Mutations in a minibinder against an archaeal CASTOR ACT domain-containing protein

The target is a CASTOR ACT domain-containing protein from Archaeoglobales.

Target sequence: MIEFVGEEIEIHPERFAVVKLRSLPDVNYVAVVRNKYYEVVMPEKELVKLEKFVECETGYRLITLDINVPLDVVGYISKVSSALANAKVPILILSLYTDRILVKEEFLDKALSVLKELGFKVRR

Starting binder sequence: MSKLEEAKNLVLAAKNNFMRKEIDGGKENLKKALPLLEELKDTGEPKDFVKEVIKLIKKQLANADEDPEYVAAMLAGIKERFDEVIAELQ

Computed backbone of the complex, before any changes:
């Protein structure tokens, strides 16, 4: 099995929300996808700054995969997502230069077990 | 259990009520949290956070019938601050 031995993951202490908005608010967000709506990932503590939203899903934890690979590396994220899917762990993937995943709090321990089986070590 | 921890538990219970559209239950839990927070405000610790939460709760009680999903989000937004403040008191 291809391994991520020596690669680390960071578990962010904050809780995050995924929010659908008609306009991009002035908040400290970690990701935004722009289409007809703004789909924004923000710390839950930023929610108090919102006057309204279309949708809001709370209770996420953010995991950073501390892997320094080029954007064109084939198959790396597929191995991670497949292992988590096989373990029935739902995820949202936030991957550009930095690979991050969101998991619901209730799935965090299982997600960490899967990532450790792939060879990742937890950095805190 | 401290009054601040008890208030946190009531606010989080209200958050869950509003997420499930259990509006009366959510309002009841917020109304129970208010006297605890008002008492803490009078004793002065942690005064600024307690004032902020009281203001939030009163505003959300006014919104509860029209937009329970919004209220749930606002209450979720203060959870981490509750935990941080409680941890600082230990």
């Amino acid at each position: 099995m291809i391994e991520f031995v020596g690669e680390e993951i960071e578990i962010h202490p904050e809780r995050f929300a995924v929010v659908k908005l008609r306009s991009l608010p002035d908040v400290n967000y970690v990701a935004v996808v722009r289409n007809k709506y703004y789909e924004v990932v923000m710390p839950e503590k930023e929610l108090v700054k919102l006057e309204k939203f279309v949708e809001c899903e709370t209770g996420y934890r953010l995991i950073t995969l501390d892997i320094n690979v080029p954007l064109d590396v084939v198959g790396y994220i597929s191995k991670v997502s497949s292992a988590l899917a096989n373990a029935k762990v739902p995820i949202l993937i936030l991957s550009l230069y930095t690979d991050r995943i969101l998991v619901k709090e209730e799935f965090l321990d299982k997600a960490l077990s899967v990532l450790k089986e792939l060879g990742f070590k937890v950095r805190r | 259990m401290s009054k601040l921890e008890e208030a946190k538990n009531l606010v989080l219970a209200a958050k869950n009520n509003f997420m499930r559209k259990e509006i009366d239950g959510g309002k009841e839990n917020l109304k129970k949290a208010l006297p605890l927070l008002e008492e803490l405000k009078d004793t002065g610790e942690p005064k600024d956070f307690v004032k902020e939460v009281i203001k939030l709760i009163k505003k959300q009680l006014a919104n509860a019938d029209e937009d329970p999903e919004y209220v749930a989000a606002m209450l979720a937004g203060i959870k981490e601050r509750f935990d941080e403040v409680i941890a600082e008191l230990q």

All structures and binding changes described here are computed rather than measured, and reflect how a structure prediction model rates each variant's interface.

1. The first mutant combines E69L and G77L, both in helix 4 of the binder. In the starting design, which serves as the parent, E69 rests against the target's F53, while G77 only grazes the target's helical residues E44, K45, L47 and V48. The pair is expected to lower affinity for the target sharply. The model cannot place the mutant with confidence, so no new contacts can be described. Glycine lets two helices approach closely, and leucine at 77 may hold them apart, although E69L could also be responsible.

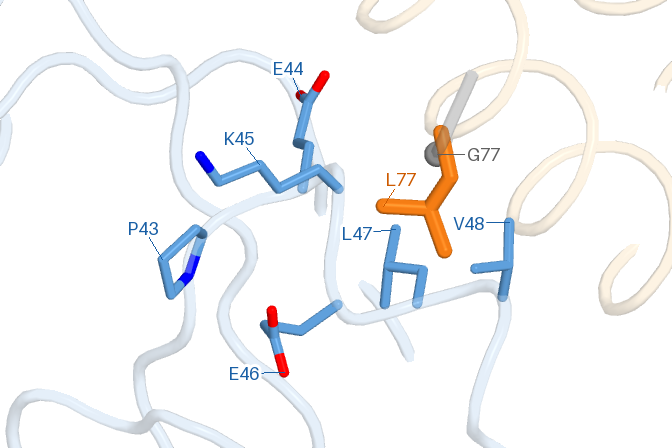
G77L, with the mutant laid onto the parent's pose near target residues E44, K45, L47 and V48; the old side chain is gray, the new one orange and the target's residues blue. Each close-up shows one of several predicted models, with close polar atoms joined by dashes; the discussion ignores those that don't recur across predictions.

2. E69D and G77D put aspartate at the same binder positions, one touching the target's F53 and the other skirting its helix. One would expect this mutant to bind much more weakly than the parent. Again, no reliable pose emerges. Aspartate is poor at supporting a helix, and at 77 it would bring both added volume and a charge close to the target's nonpolar L47 and V48. The effects of the two mutations cannot be separated.

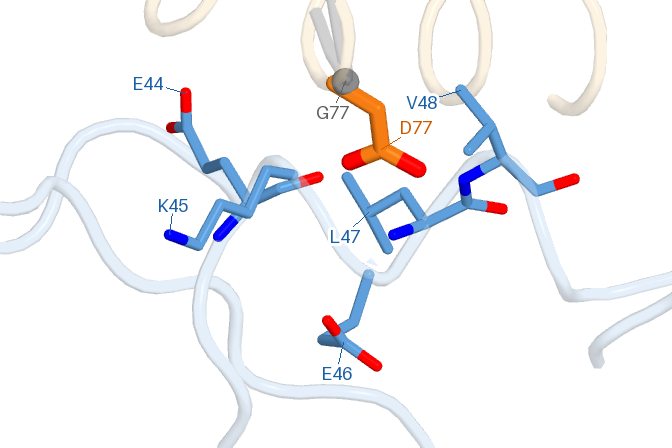
G77D, with the mutant laid onto the parent's pose near target residues E44, K45, L47 and V48.

3. A73L enlarges a binder alanine that lies against the target's F53, one helical turn beyond position 69. Introducing it greatly lowers predicted affinity, and the binding pose becomes uncertain. Because this mutation is made alone, the loss belongs to position 73. Leucine suits an aromatic neighbor chemically, so the likely difficulty is space: a methyl group fits where a longer, branched side chain does not.

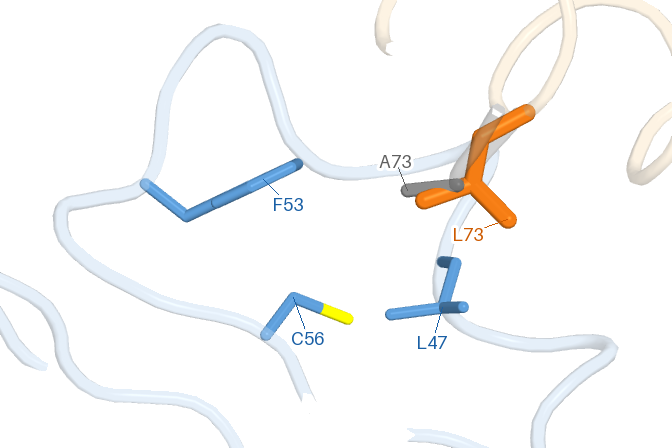
A73L in the binder, beside target residues L47, F53 and C56.

4. E69Y exchanges the binder glutamate that touches the target's F53 for an aromatic residue. Predicted affinity after this mutation stands far below that of the parent. The model finds no dependable arrangement for the complex, and thus offers no evidence that the two rings stack. Position 69 may prefer a long, flexible, polar side chain to a rigid ring, but there are no contacts with which to check this.

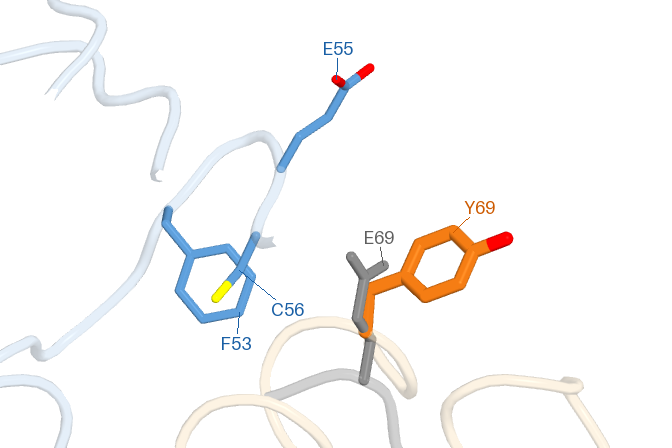
E69Y in the binder, beside target residues F53, E55 and C56.

5. E69K and E80A remove two negative charges from the binder's helix 4. In the parent, E69 lies on the target's F53, and E80 makes only glancing contact with its E14, R15 and K45. Together the mutations are expected to raise affinity for the target, and this mutant becomes the parent. K69 forms a salt bridge with the target's E55, and A80 settles against its E44 and K45. The binder's A73 also gains contact with the target's C56, as does its E84 with K45. A complementary charge at 69 and a smaller residue at 80 plausibly let the helix seat more closely, though neither can be credited alone.

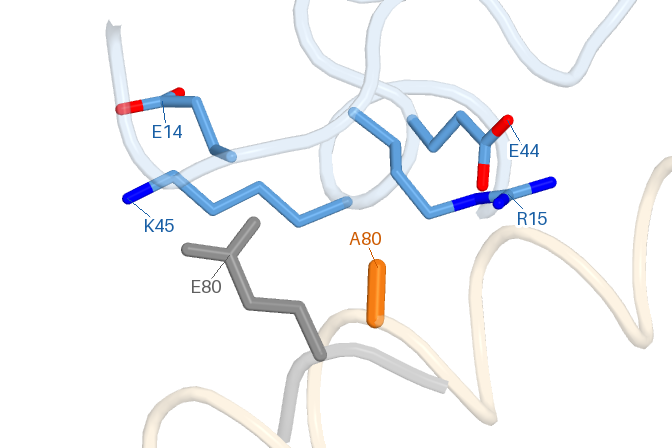
E80A in the binder, beside target residues E14, R15, E44 and K45.

6. L56V and I78H alter two binder residues near the target's V48. L56 reaches it from helix 3, whereas I78, in helix 4, scarcely meets it. One would expect the mutant to bind far more weakly than the parent. Its position on the target cannot be modelled with confidence. Valine may be too short to cover V48, and the more polar histidine may disturb the binder's own packing, so the damage could lie at the interface, in the fold or in both.

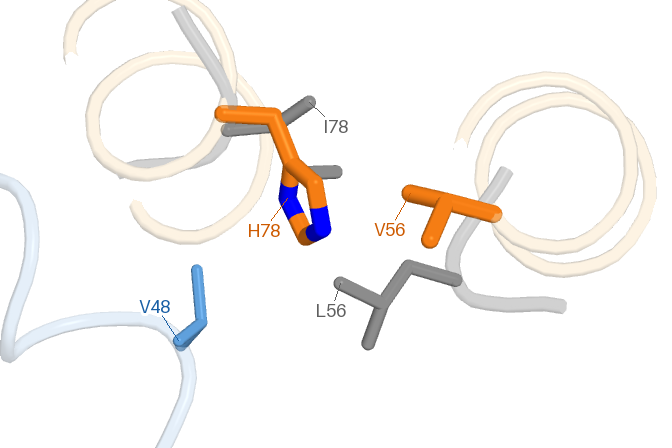
I78H and L56V in the binder, beside the target's V48.

7. Y70F removes the hydroxyl from a binder tyrosine that hydrogen-bonds to the backbone of the target's L50 and leans on F53. Introducing it raises predicted affinity, and the mutant is carried forward as the parent. The hydrogen bond is gone, but the ring now lies along the target's E51, K52 and F53. This loop appears to reward close contact with a ring more than it rewards a polar bond. Without a hydroxyl to satisfy, the ring may be freer to find its best fit.

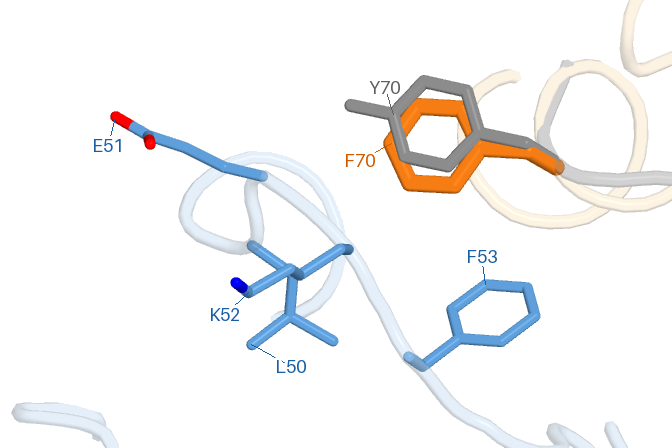
Y70F in the binder, beside target residues L50, E51, K52 and F53.

8. R81I and E84S replace two charged residues late in the binder's helix 4. Both touch the target's K45, and E84 also forms a salt bridge with it. Predicted affinity after these mutations stands about level with that of the parent, which is retained. I81 contacts K45 and V48, while S84 has no lasting contact with the target. The added nonpolar contact may offset the lost salt bridge, or neither position may contribute much.

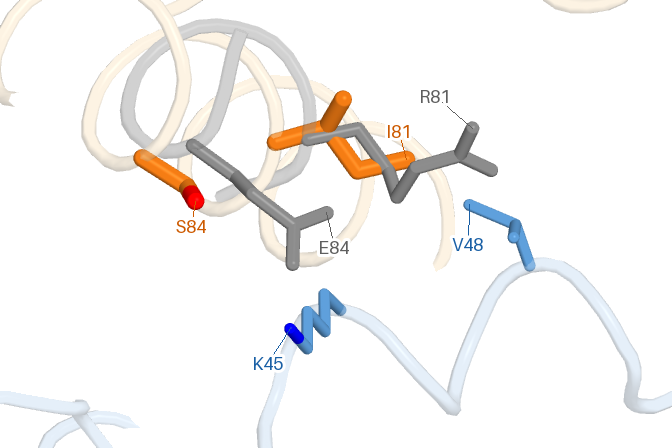
R81I and E84S in the binder, beside target residues K45 and V48.

9. A80N places a larger, polar side chain where the binder's alanine sits against the target's E44 and K45. It is expected to lower affinity for the target substantially. N80 keeps those contacts and adds a hydrogen bond to E44. Elsewhere, however, the binder's A73, A76 and E84 lose contact with the target's C56, T58 and K45, respectively. The extra volume probably shifts helix 4, so that a local hydrogen bond comes at the cost of fit along the helix.

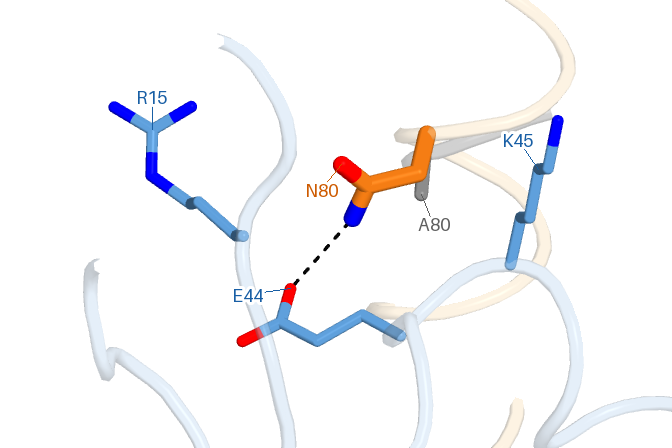
A80N in the binder, beside target residues R15, E44 and K45.

10. F70L substitutes an aliphatic side chain for the binder ring that lies along the target's E51, K52 and F53. One would expect this mutant to bind more weakly than the parent. Of those neighbors, L70 retains only F53. The binder's M74 gains contact with the target's L50, but its A76 parts from T58. Hydrophobicity alone thus seems insufficient at 70, where a flat ring covers more of the loop.

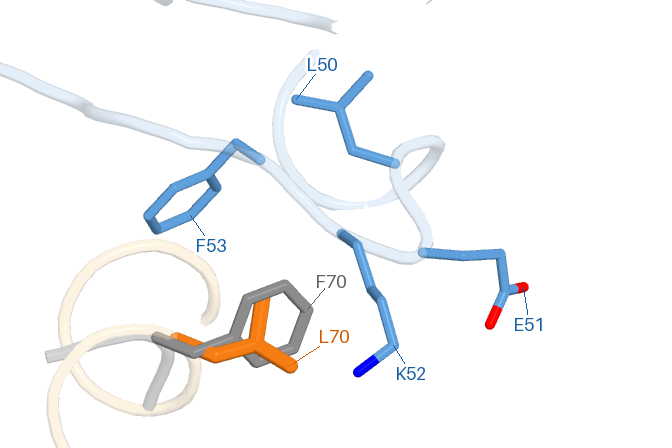
F70L in the binder, beside target residues L50, E51, K52 and F53.

11. The next mutant pairs K15E with A80N. The binder's K15, in helix 1, lies near the like charge of the target's R15, and its A80 touches the target's E44 and K45. Introducing both mutations markedly lowers predicted affinity. E15 finds no steady partner on the target, and N80 now hydrogen-bonds to R15 instead of resting on E44 and K45. The binder's A73, A76 and R81 lose contact with the target's C56, T58 and K45, respectively. Since A80N alone gives a large predicted loss, it is the likely cause, and the charge reversal does not rescue it.

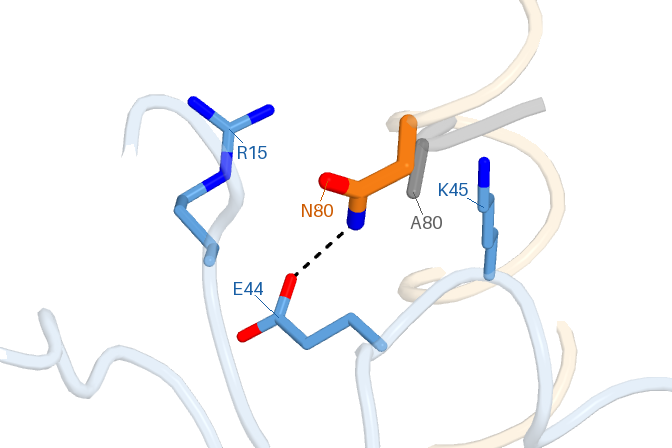
A80N in the binder, beside target residues R15, E44 and K45.

12. G77A adds a methyl group where the binder skims the target's E44, K45, L47 and V48, and E84D shortens the binder residue that touches K45 and pairs with its charge. Predicted affinity stands far below that of the parent. A77 contacts K45 and L47, and D84 keeps the salt bridge, but the binder's A73, A80 and R81 separate from the target's C56, E44 and K45, respectively. Even a methyl at 77 may wedge the helices apart. This would agree with the leucine and aspartate mutants, although none changes position 77 alone.

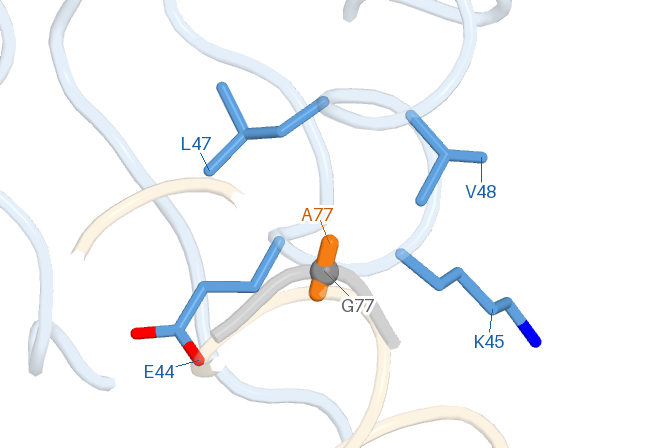
G77A in the binder, beside target residues E44, K45, L47 and V48.

13. L56D and F70G change the binder leucine that meets the target's V48 and the phenylalanine that spans its E51, K52 and F53. The pair is expected to lower affinity for the target severely. D56 and G70 come only marginally into contact with V48 and F53, respectively, although the binder's R81 now reaches V48. The loss of nonpolar surface at both sites is the probable cause, and glycine may also loosen helix 4.

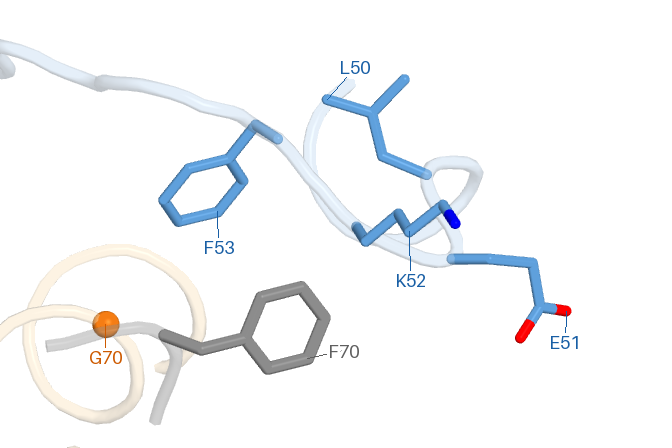
F70G in the binder, beside target residues L50, E51, K52 and F53.

14. F70Y restores the hydroxyl to the binder ring beside the target's E51, K52 and F53, while A73L enlarges the alanine touching its F53 and C56. One would expect the mutant to bind much more weakly than the parent. Y70 hydrogen-bonds to the backbone of E51, but its ring stays against only F53. L73 has the same neighbors as the alanine, so its contacts do not reveal a fault. Both residues have fared worse in single comparisons, and both probably contribute here.

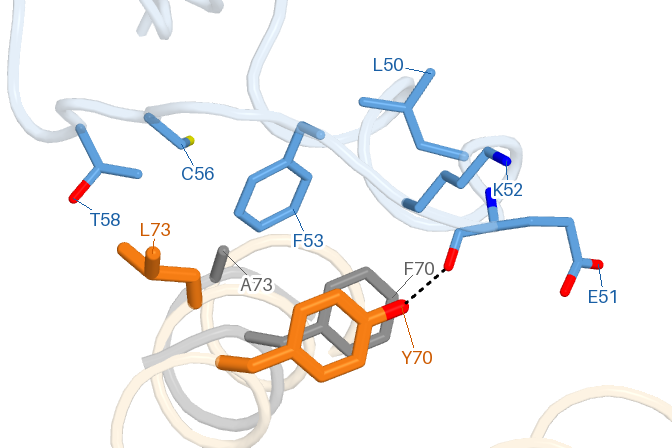
F70Y and A73L in the binder, beside target residues E51, K52, F53 and C56.

15. L56A trims the binder side chain that reaches the target's V48, and F70W expands the ring lying along its E51, K52 and F53. Introducing these mutations lowers predicted affinity. A56 no longer holds any contact with the target, whereas W70 keeps the phenylalanine's neighbors and adds L50. The wider coverage may fail to compensate for the loss at V48, or tryptophan may itself fit less well; this mutant cannot distinguish the two.

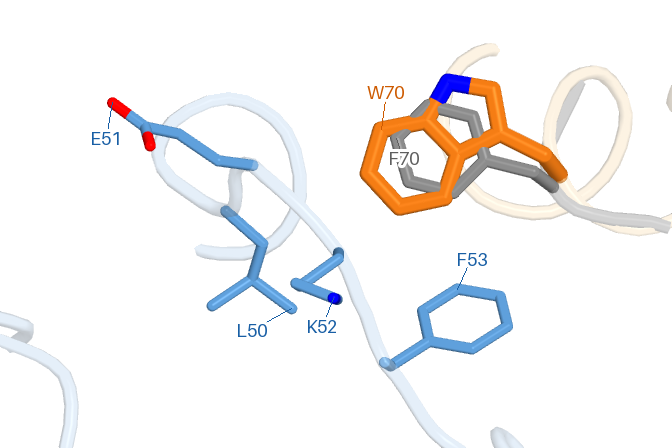
F70W in the binder, beside target residues L50, E51, K52 and F53.

16. K79N and D83E alter binder residues one turn apart in helix 4, neither of which contacts the target consistently in the parent. Predicted affinity after these mutations stands above that of the parent, and the mutant takes its place. E83 forms a salt bridge with the target's R15, which N79 just brushes. The binder's E84 no longer lies closely against the target's K45, though their salt bridge persists. Glutamate's extra methylene probably supplies the reach to R15, and removing the nearby lysine may ease the arginine's approach, but neither effect is isolated.

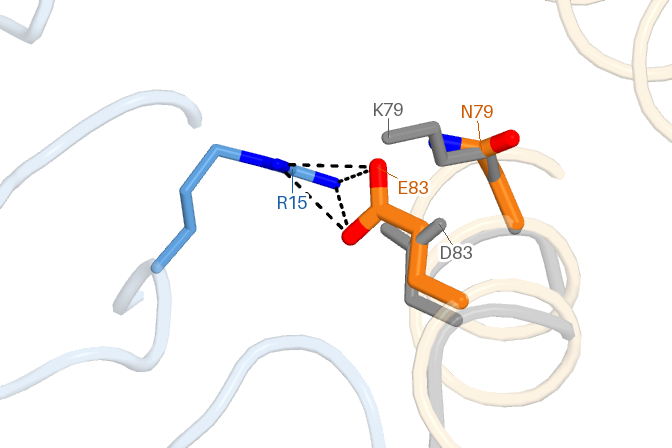
D83E and K79N in the binder, beside the target's R15.

17. A80D and E84D replace the binder alanine touching the target's E44 and K45 and the glutamate paired with K45. They are expected to lower affinity for the target. D80 keeps the alanine's contacts and forms a salt bridge with the target's R15, but it also lies close to the negative charge of E44. D84 remains paired with K45, and the binder's M74 gains contact with the target's V48. As with asparagine, a larger polar residue at 80 seems to cost more than its new bond returns, here with added repulsion. The shorter side chain at 84 may share the blame.

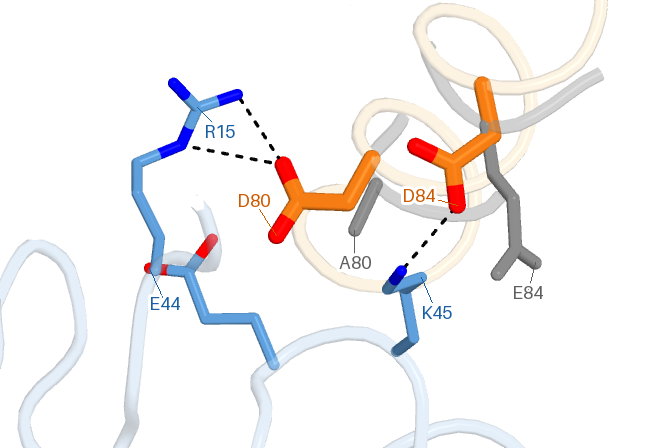
A80D and E84D in the binder, beside target residues R15, E44 and K45.

The best design overall is mutant 16, which carries E69K, Y70F, K79N, E80A and D83E. Its interface is modelled with confidence, and it is predicted to bind far more tightly than the starting design.

Final binder sequence: MSKLEEAKNLVLAAKNNFMRKEIDGGKENLKKALPLLEELKDTGEPKDFVKEVIKLIKKQLANADEDPKFVAAMLAGINARFEEVIAELQ

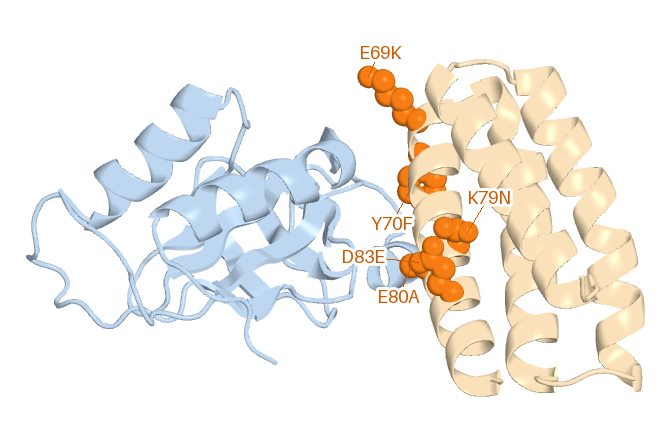
The whole final complex, with the target in pale blue, the binder in pale orange and the side chains that differ from the start as orange spheres.

The predictions favor a binder whose helix 4 lies close to the target and presents small residues along the line of contact. Alanine suits binder positions 73, against the target's F53, and 80, against its E44 and K45. A76 meets the target's T58, and every mutant that replaces the binder's G77 fares much worse. Larger nonpolar residues flank this line: the binder's F70 covers the target's loop at E51, K52 and F53, M74 meets L47, and L56 reaches V48 from helix 3. At 70, phenylalanine is preferred to both tyrosine and leucine.

Charged residues are favored toward the ends of the interface. Glutamate at binder position 83 pairs with the target's R15, alongside a neutral N79. Lysine at 69 also arrives with a predicted gain, although its salt bridge to the target's E55 is not among the final design's contacts. The binder's R81 and E84 engage the target's K45, by a backbone hydrogen bond and a salt bridge respectively, but they can be replaced together with little predicted change, and R81 lies near the like charge of the target's K49.

The predictions argue against added bulk at binder positions 73 and 80, and probably 77, against tyrosine at 69, and against shortening the nonpolar side chain at 70 and probably 56. On this surface, a new hydrogen bond or salt bridge appears worthwhile only when it leaves the close fit of the helix undisturbed.